The target was lipoprotein NlpI.

Target sequence: MLLKLSKVSNLTQKAVLLAALLALGACAQKPSNEAAVLVENPLTPESVPVSYRTEIAIARISELLTKAETTDEQRARLFYDRGVMYDSVGLRSLARFDFLRALRLQPDMADAYNFIGIHHTLVGNYTEAYESFDAALELAPDYDYAYLNRGIALLYDSKTDLAVGDFELFHQAKPEDPYRSLWLYFADAKLSIAQAQTRLAQNQSKLDQTHWASSIVAFYLGKISEEKLLETAANVNSDPQQLAERLCEVYFYLAKWHEQQNPSKALDYYKKVLATNVYEFVEHRYARIEMNRLRGLDASAESVQ

Starting minibinder sequence: MSSIEEVAEELREEYGGDYAVFIVVYNGTLFIFAKNPRPHHRLYFENWVVKSPEEAEKAKEEAREFIEEVRSL

Computed backbone of the complex, before any changes:
Amino acid sequence: MLLKLSKVSNLTQKAVLLAALLALGACAQKPSNEAAVLVENPLTPESVPVSYRTEIAIARISELLTKAETTDEQRARLFYDRGVMYDSVGLRSLARFDFLRALRLQPDMADAYNFIGIHHTLVGNYTEAYESFDAALELAPDYDYAYLNRGIALLYDSKTDLAVGDFELFHQAKPEDPYRSLWLYFADAKLSIAQAQTRLAQNQSKLDQTHWASSIVAFYLGKISEEKLLETAANVNSDPQQLAERLCEVYFYLAKWHEQQNPSKALDYYKKVLATNVYEFVEHRYARIEMNRLRGLDASAESVQ
Amino acid sequence: MSSIEEVAEELREEYGGDYAVFIVVYNGTLFIFAKNPRPHHRLYFENWVVKSPEEAEKAKEEAREFIEEVRSL
Repeated sequence: MLLKLSKVSNLTQKAVLLAALLALGACAQKPSNEAAVLVENPLTPESVPVSYRTEIAIARISELLTKAETTDEQRARLFYDRGVMYDSVGLRSLARFDFLRALRLQPDMADAYNFIGIHHTLVGNYTEAYESFDAALELAPDYDYAYLNRGIALLYDSKTDLAVGDFELFHQAKPEDPYRSLWLYFADAKLSIAQAQTRLAQNQSKLDQTHWASSIVAFYLGKISEEKLLETAANVNSDPQQLAERLCEVYFYLAKWHEQQNPSKALDYYKKVLATNVYEFVEHRYARIEMNRLRGLDASAESVQ
Repeated sequence: MSSIEEVAEELREEYGGDYAVFIVVYNGTLFIFAKNPRPHHRLYFENWVVKSPEEAEKAKEEAREFIEEVRSL
């Protein structure tokens, strides 16, 4: 017994000394002439700060509204433009007040009705959203983005067949645009995934293949990996704004892809969409609604925010 | 004779009917609000303080460049 304790004690002392020497050697072997290298992951979203030019523009529009001698038409445009600026930085209540003021002065602003319709969709007021989009389309029947936005409201209101009709009109206006094919796919896939895949494949031949987002369609058709898609999205020339915009888009469509089979992964991707702070993108606008649906929350919970 | 108001009227005539472009003169300053094409429809803003006919002509040239740059985005 004493020999065993002595041998274990000696081995423990040698192990402690060896561990100390390895620790000292590791510290001494850590090159003092090699600085720690910052390695950034371009796939981790990082928001770009609100531009000081946006803040100045809001202040100057407000000055013009208060002090300048303007016609009612000019005031309507100033209210509308300030509304767009507020909406672009996520201040949707202020934006909506300005859009309503614009319409009070000039009731034929199709763009203002379209924004009001979007804001109603975001809070689950679908009847009011339809009224607003219908007004925009009555004023401007070729306003293709009103078909997109009404289609989204219809899709969230579980009127999928009507949503398909609106997304078909949106897609037909510019078939080379990859995003239009993807929104049509979302409505088609609620009815039949096989039909959605078939139509997406047919529409792929019409795409602008030089557009990076055509890679999203290729991913949806199984032609490239998720890793290749993310690599393509992040291939920007050190432009932080463009990177944030592309990550906002790609993470939204990846979240949509995973939401049935891997809702936890989809939730994490929707969080990455929100982290970009690209408030005016359709992908950013609806990411919170999609997260709430995954969590079993309704769309009206977002209106309190 | 290029007053700031004459520059603004010339630019409105040139870009009139383009709902994406809005031009206002206030307190010796030319303001231009321009939106790039959809889908982004992002609002851009520039202004020029004009104190002389020379500055009015420069502002007009720079305003055209600004509007055309925004349209290309």

All structures and effects on binding were computed rather than measured.

The first design changed V to Y at position 24, in the binder's first strand, and ranked worse than its parent, the starting sequence. V24 had only grazed target L64. The tyrosine variant could not be placed reliably on the target, so no new contacts explained the result. The parent was kept.

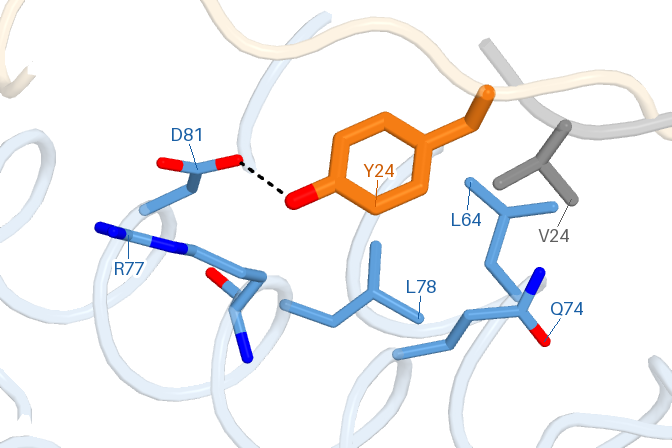
V to Y at position 24, with the old side chain in gray, the new one in orange, and target L64, Q74, R77, L78 and D81 in blue. Throughout, dashed lines are the polar contacts of just the one model drawn; the discussion ignores those that don't recur across predictions.

Combining Y to F at loop position 19, Y to F at first-strand position 26 and F to Y at second-strand position 33 was predicted to impair binding. In the parent, Y19 lay against target R77 and D111, Y26 against target L64, K67 and A68, and F33 against target I61, L64 and L78. A hydroxyl may have suited that last, hydrophobic patch poorly, but the pose was uncertain and no substitution was isolated. None was retained.

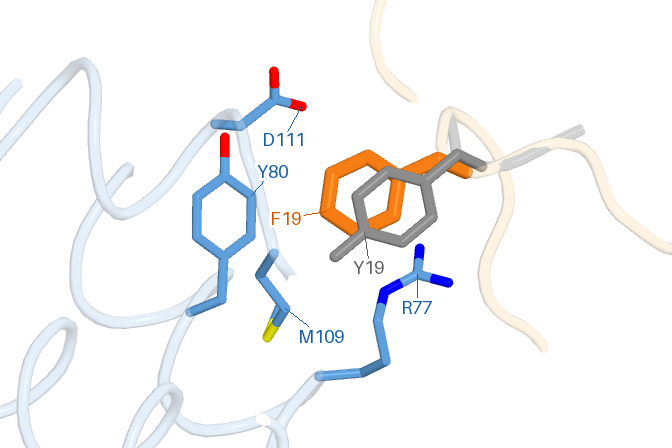
Y to F at position 19, with target R77, Y80, M109 and D111.

H to S at loop position 41 was predicted to be neutral. The histidine had brushed target Y80, V84 and D111, whereas serine made no lasting contact. Binder K35 also switched its salt bridge from target D81 to D111. The parent stayed unchanged.

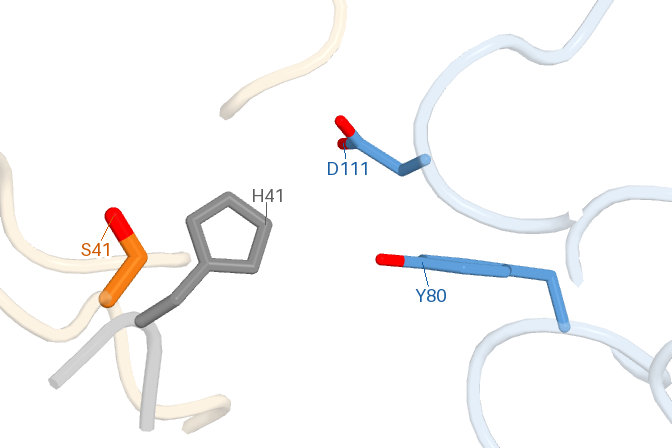
H to S at position 41, with target Y80 and D111.

With K to H at position 35, in the second strand, predicted affinity was far higher. The lysine had rested on target Y80 and paired with D81, but its positive charge sat close to target R77. Histidine hydrogen-bonded to target D81 and contacted V84, while binder H41 reached target F115. Being largely uncharged, histidine probably relieved the repulsion while preserving a polar interaction. This design became the parent.

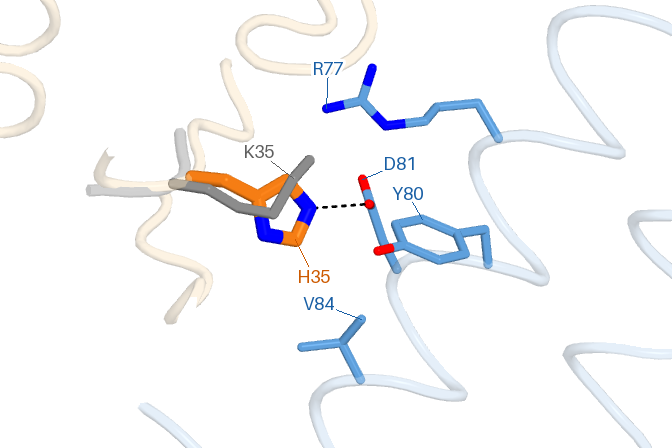
K to H at position 35, with target R77, Y80, D81 and V84.

On this parent, V to Y at position 24 ranked far worse. Valine had lightly touched target L64 and T70. Tyrosine contacted both, along with target A68 and Q74, and hydrogen-bonded to the backbone of target E69. These added contacts did not explain the decline, although the ring may have been too bulky for the site. Valine was retained.

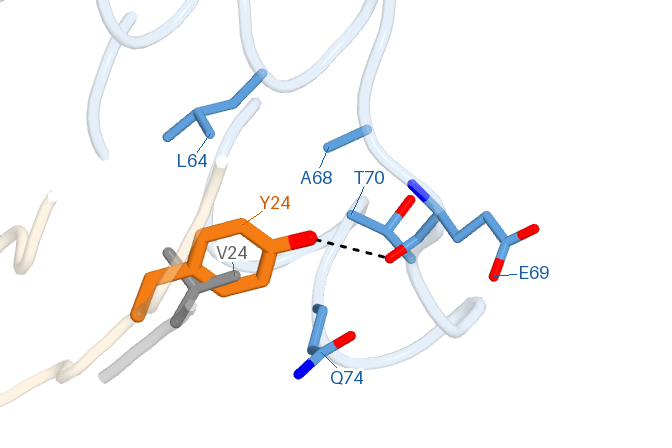
V to Y at position 24, with target L64, A68, E69, T70 and Q74.

Together, Y to R at position 19, F to W at position 33 and L to F at loop position 43 were expected to reduce affinity sharply. In the parent, Y19 hydrogen-bonded to target Q106 and, through the backbone, to R77. Binder F33 lay against target I61 and L64, and binder L43 against target D81 and M85. No reliable pose emerged, so repulsion from target R77 and crowding by the larger rings remained conjectures. The design was set aside.

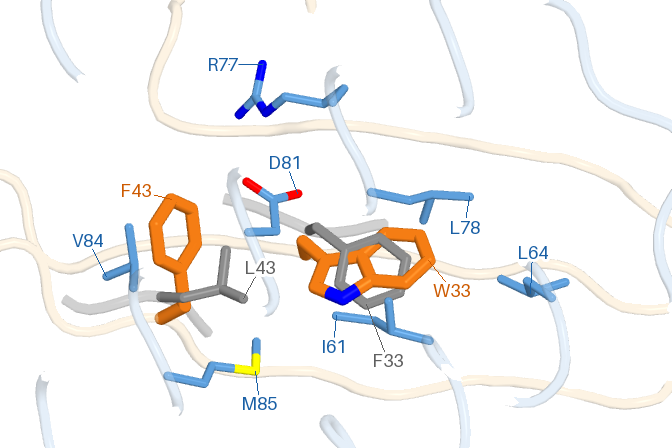
F to W at position 33 and L to F at position 43, with target I61, L64, L78, D81 and M85.

The next design carried A to P at loop position 20, F to S at first-strand position 22 and N to Q at third-strand position 47. It ranked better and became the parent. Proline settled against target R77, which alanine had scarcely reached. Serine traded the ring's contacts with target Q74, R77 and L78 for a hydrogen bond to D81. The longer glutamine turned a glancing contact with target R60 into a hydrogen bond. Binder V24 and F33 both gained contact with target L78, although binder Y19 lost its backbone bond to R77. The strands may have seated more closely, but no single substitution could be credited.

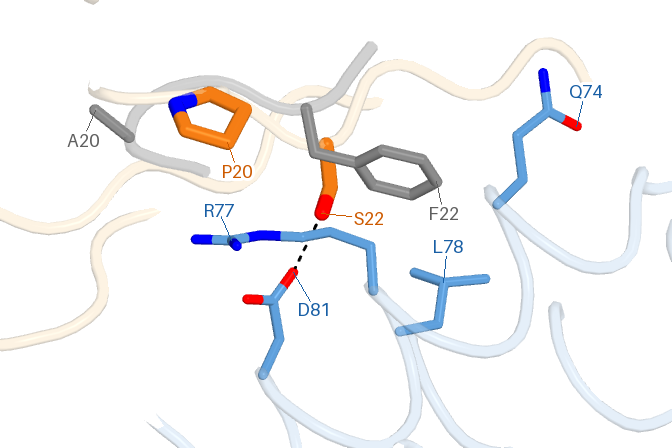
F to S at position 22 and A to P at position 20, with target Q74, R77, L78 and D81.

Within one loop, P to V at position 39, H to F at position 40 and R to Y at position 42 gave a much lower predicted affinity. Proline had contacted target Y145, histidine had met target F281, and arginine had formed salt bridges with target E245 and E280. None of the replacements held a stable contact, and binder R38 lost its hydrogen bond to target Y143. Losing charge pairing and proline's rigidity plausibly loosened the loop. The parent was kept.

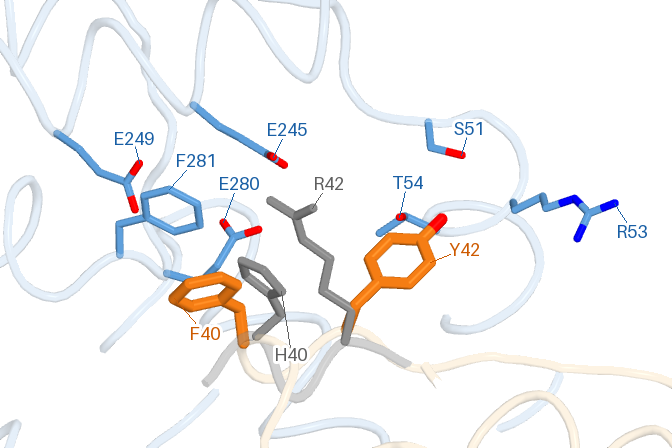
R to Y at position 42 and H to F at position 40, with target residues including E245, E280 and F281.

R to Y at position 12, in the first helix, ranked about level with the parent and was not adopted. A marginal contact with target Q74 gave way to a hydrogen bond with E73. Binder I23 gained a backbone hydrogen bond to target Q74, while binder E46 lost its salt bridge to target R53, so the changes may have cancelled.

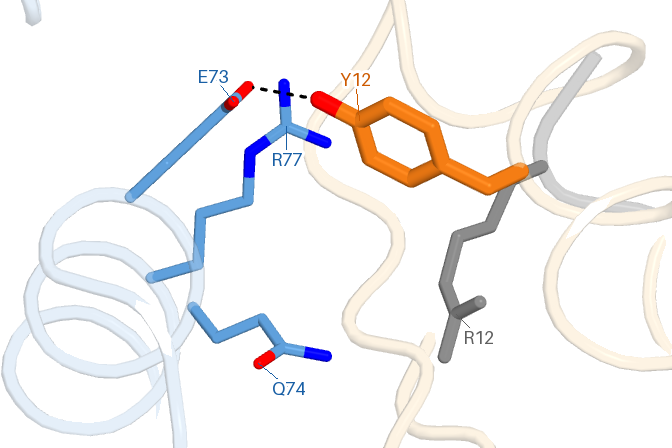
R to Y at position 12, with target E73, Q74 and R77.

E to R at position 57, in the second helix, left predicted affinity essentially unchanged. Neither residue consistently touched the target, which probably explained why reversing the charge mattered little. Glutamate stayed.

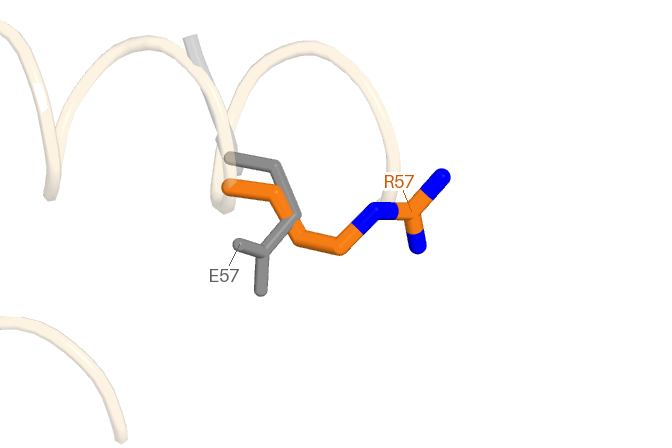
E to R at position 57, with no target residue near enough to draw.

S to K at position 72, in the binder's C-terminal loop, was also predicted to be neutral. Neither serine nor lysine had a regular partner on the target, and the substitution was not carried forward.

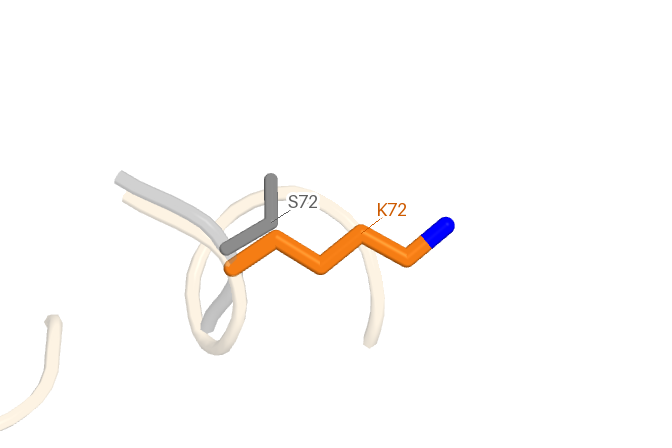
S to K at position 72, with no target residue close enough to show.

A design with Y to F at position 26, P to N at position 39 and L to M at position 43 was predicted to impair binding severely. Phenylalanine preserved the contacts with target E63, L64, K67 and A68, and methionine added target V84 to D81 and M85. Asparagine, however, lost proline's contact with target Y145, and neighbouring binder R38 lost its links to target D111 and Y143. This suggested a disturbed loop, although position 39 was not tested alone. The parent remained.

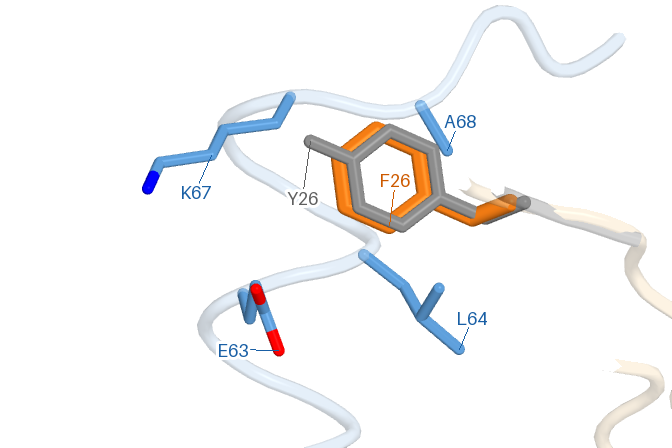
Y to F at position 26, with target E63, L64, K67 and A68.

F to L at position 33 ranked worse and was dropped. Phenylalanine had spanned target I61, L64 and L78, whereas leucine reached only I61. The smaller side chain apparently covered too little of this hydrophobic patch.

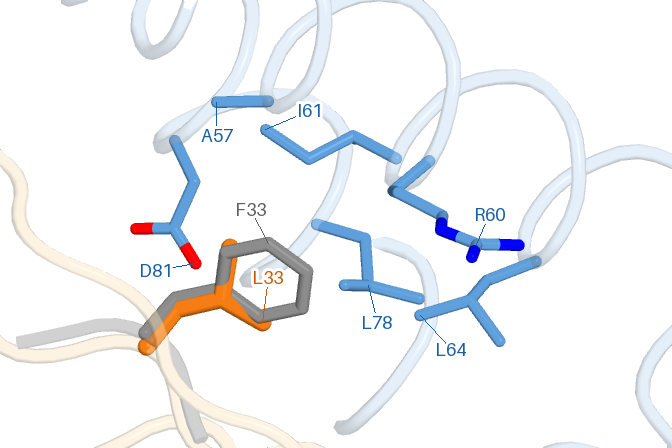
F to L at position 33, with target residues including I61, L64 and L78.

V to A at position 50, in the third strand, was expected to enhance affinity and was adopted. Neither side chain made a persistent target contact, so any effect was presumably indirect. Binder I23 gained a backbone hydrogen bond to target Q74, and binder F33 and P39 reached target R60 and V84, respectively. Other contacts disappeared, including that of binder H35 with target V84, leaving the cause unclear.

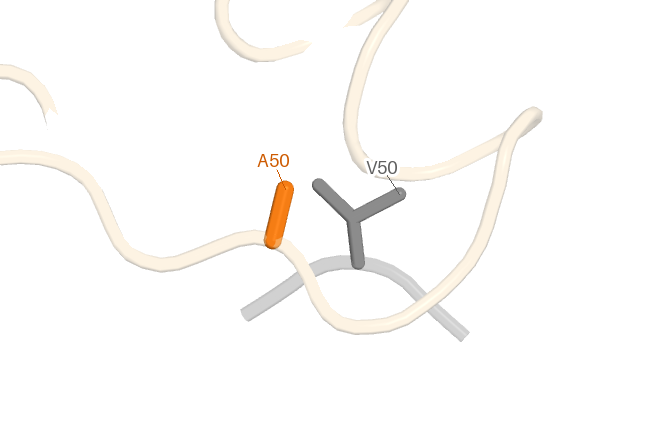
V to A at position 50, with the old binder laid onto the new pose and no target residue near enough to draw.

This last design was the best overall and ranked far better than the start. It carried P20, S22, H35, Q47 and A50.

Final sequence: MSSIEEVAEELREEYGGDYPVSIVVYNGTLFIFAHNPRPHHRLYFEQWVAKSPEEAEKAKEEAREFIEEVRSL

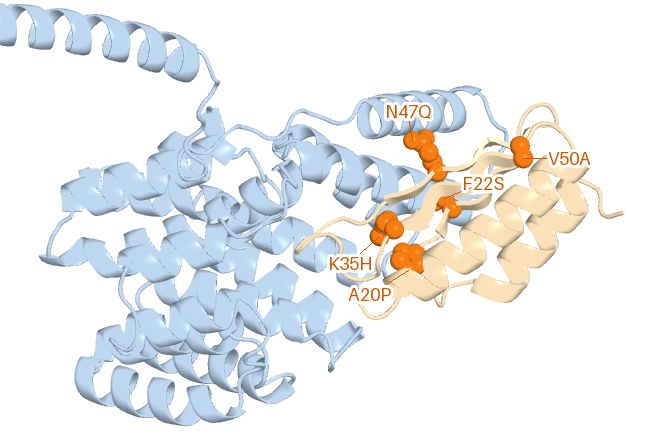
The whole final complex, with the target in pale blue, the binder in pale orange and side chains that differ from the start as orange spheres.

Overall, the predictions favored hydrophobic strand residues over target I61, L64 and L78: a compact valine at binder position 24 and phenylalanine at 33, supported by binder Y26 and F31. Near target R77 and D81, they preferred histidine to lysine at position 35, the clearest gain from a single substitution. In the final model, that histidine rested on target Y80, while binder S22 supplied the hydrogen bond to D81. Serine was favored only as part of a set with binder P20 and Q47, the latter bonding to target R60. Alanine was preferred to valine at position 50.

The favored design also paired opposite charges, joining binder R38, R42 and E46 to target D111, E245 and R53, respectively. It kept binder P39 and H40, which both met target F115, with H40 also reaching target Y143 and Y145. The predictions argued against tyrosine at 24, leucine at 33, and the combinations that enlarged residue 33 or replaced P39 alongside other interface residues. The substitutions tried at positions 12, 41, 57 and 72 offered no predicted benefit.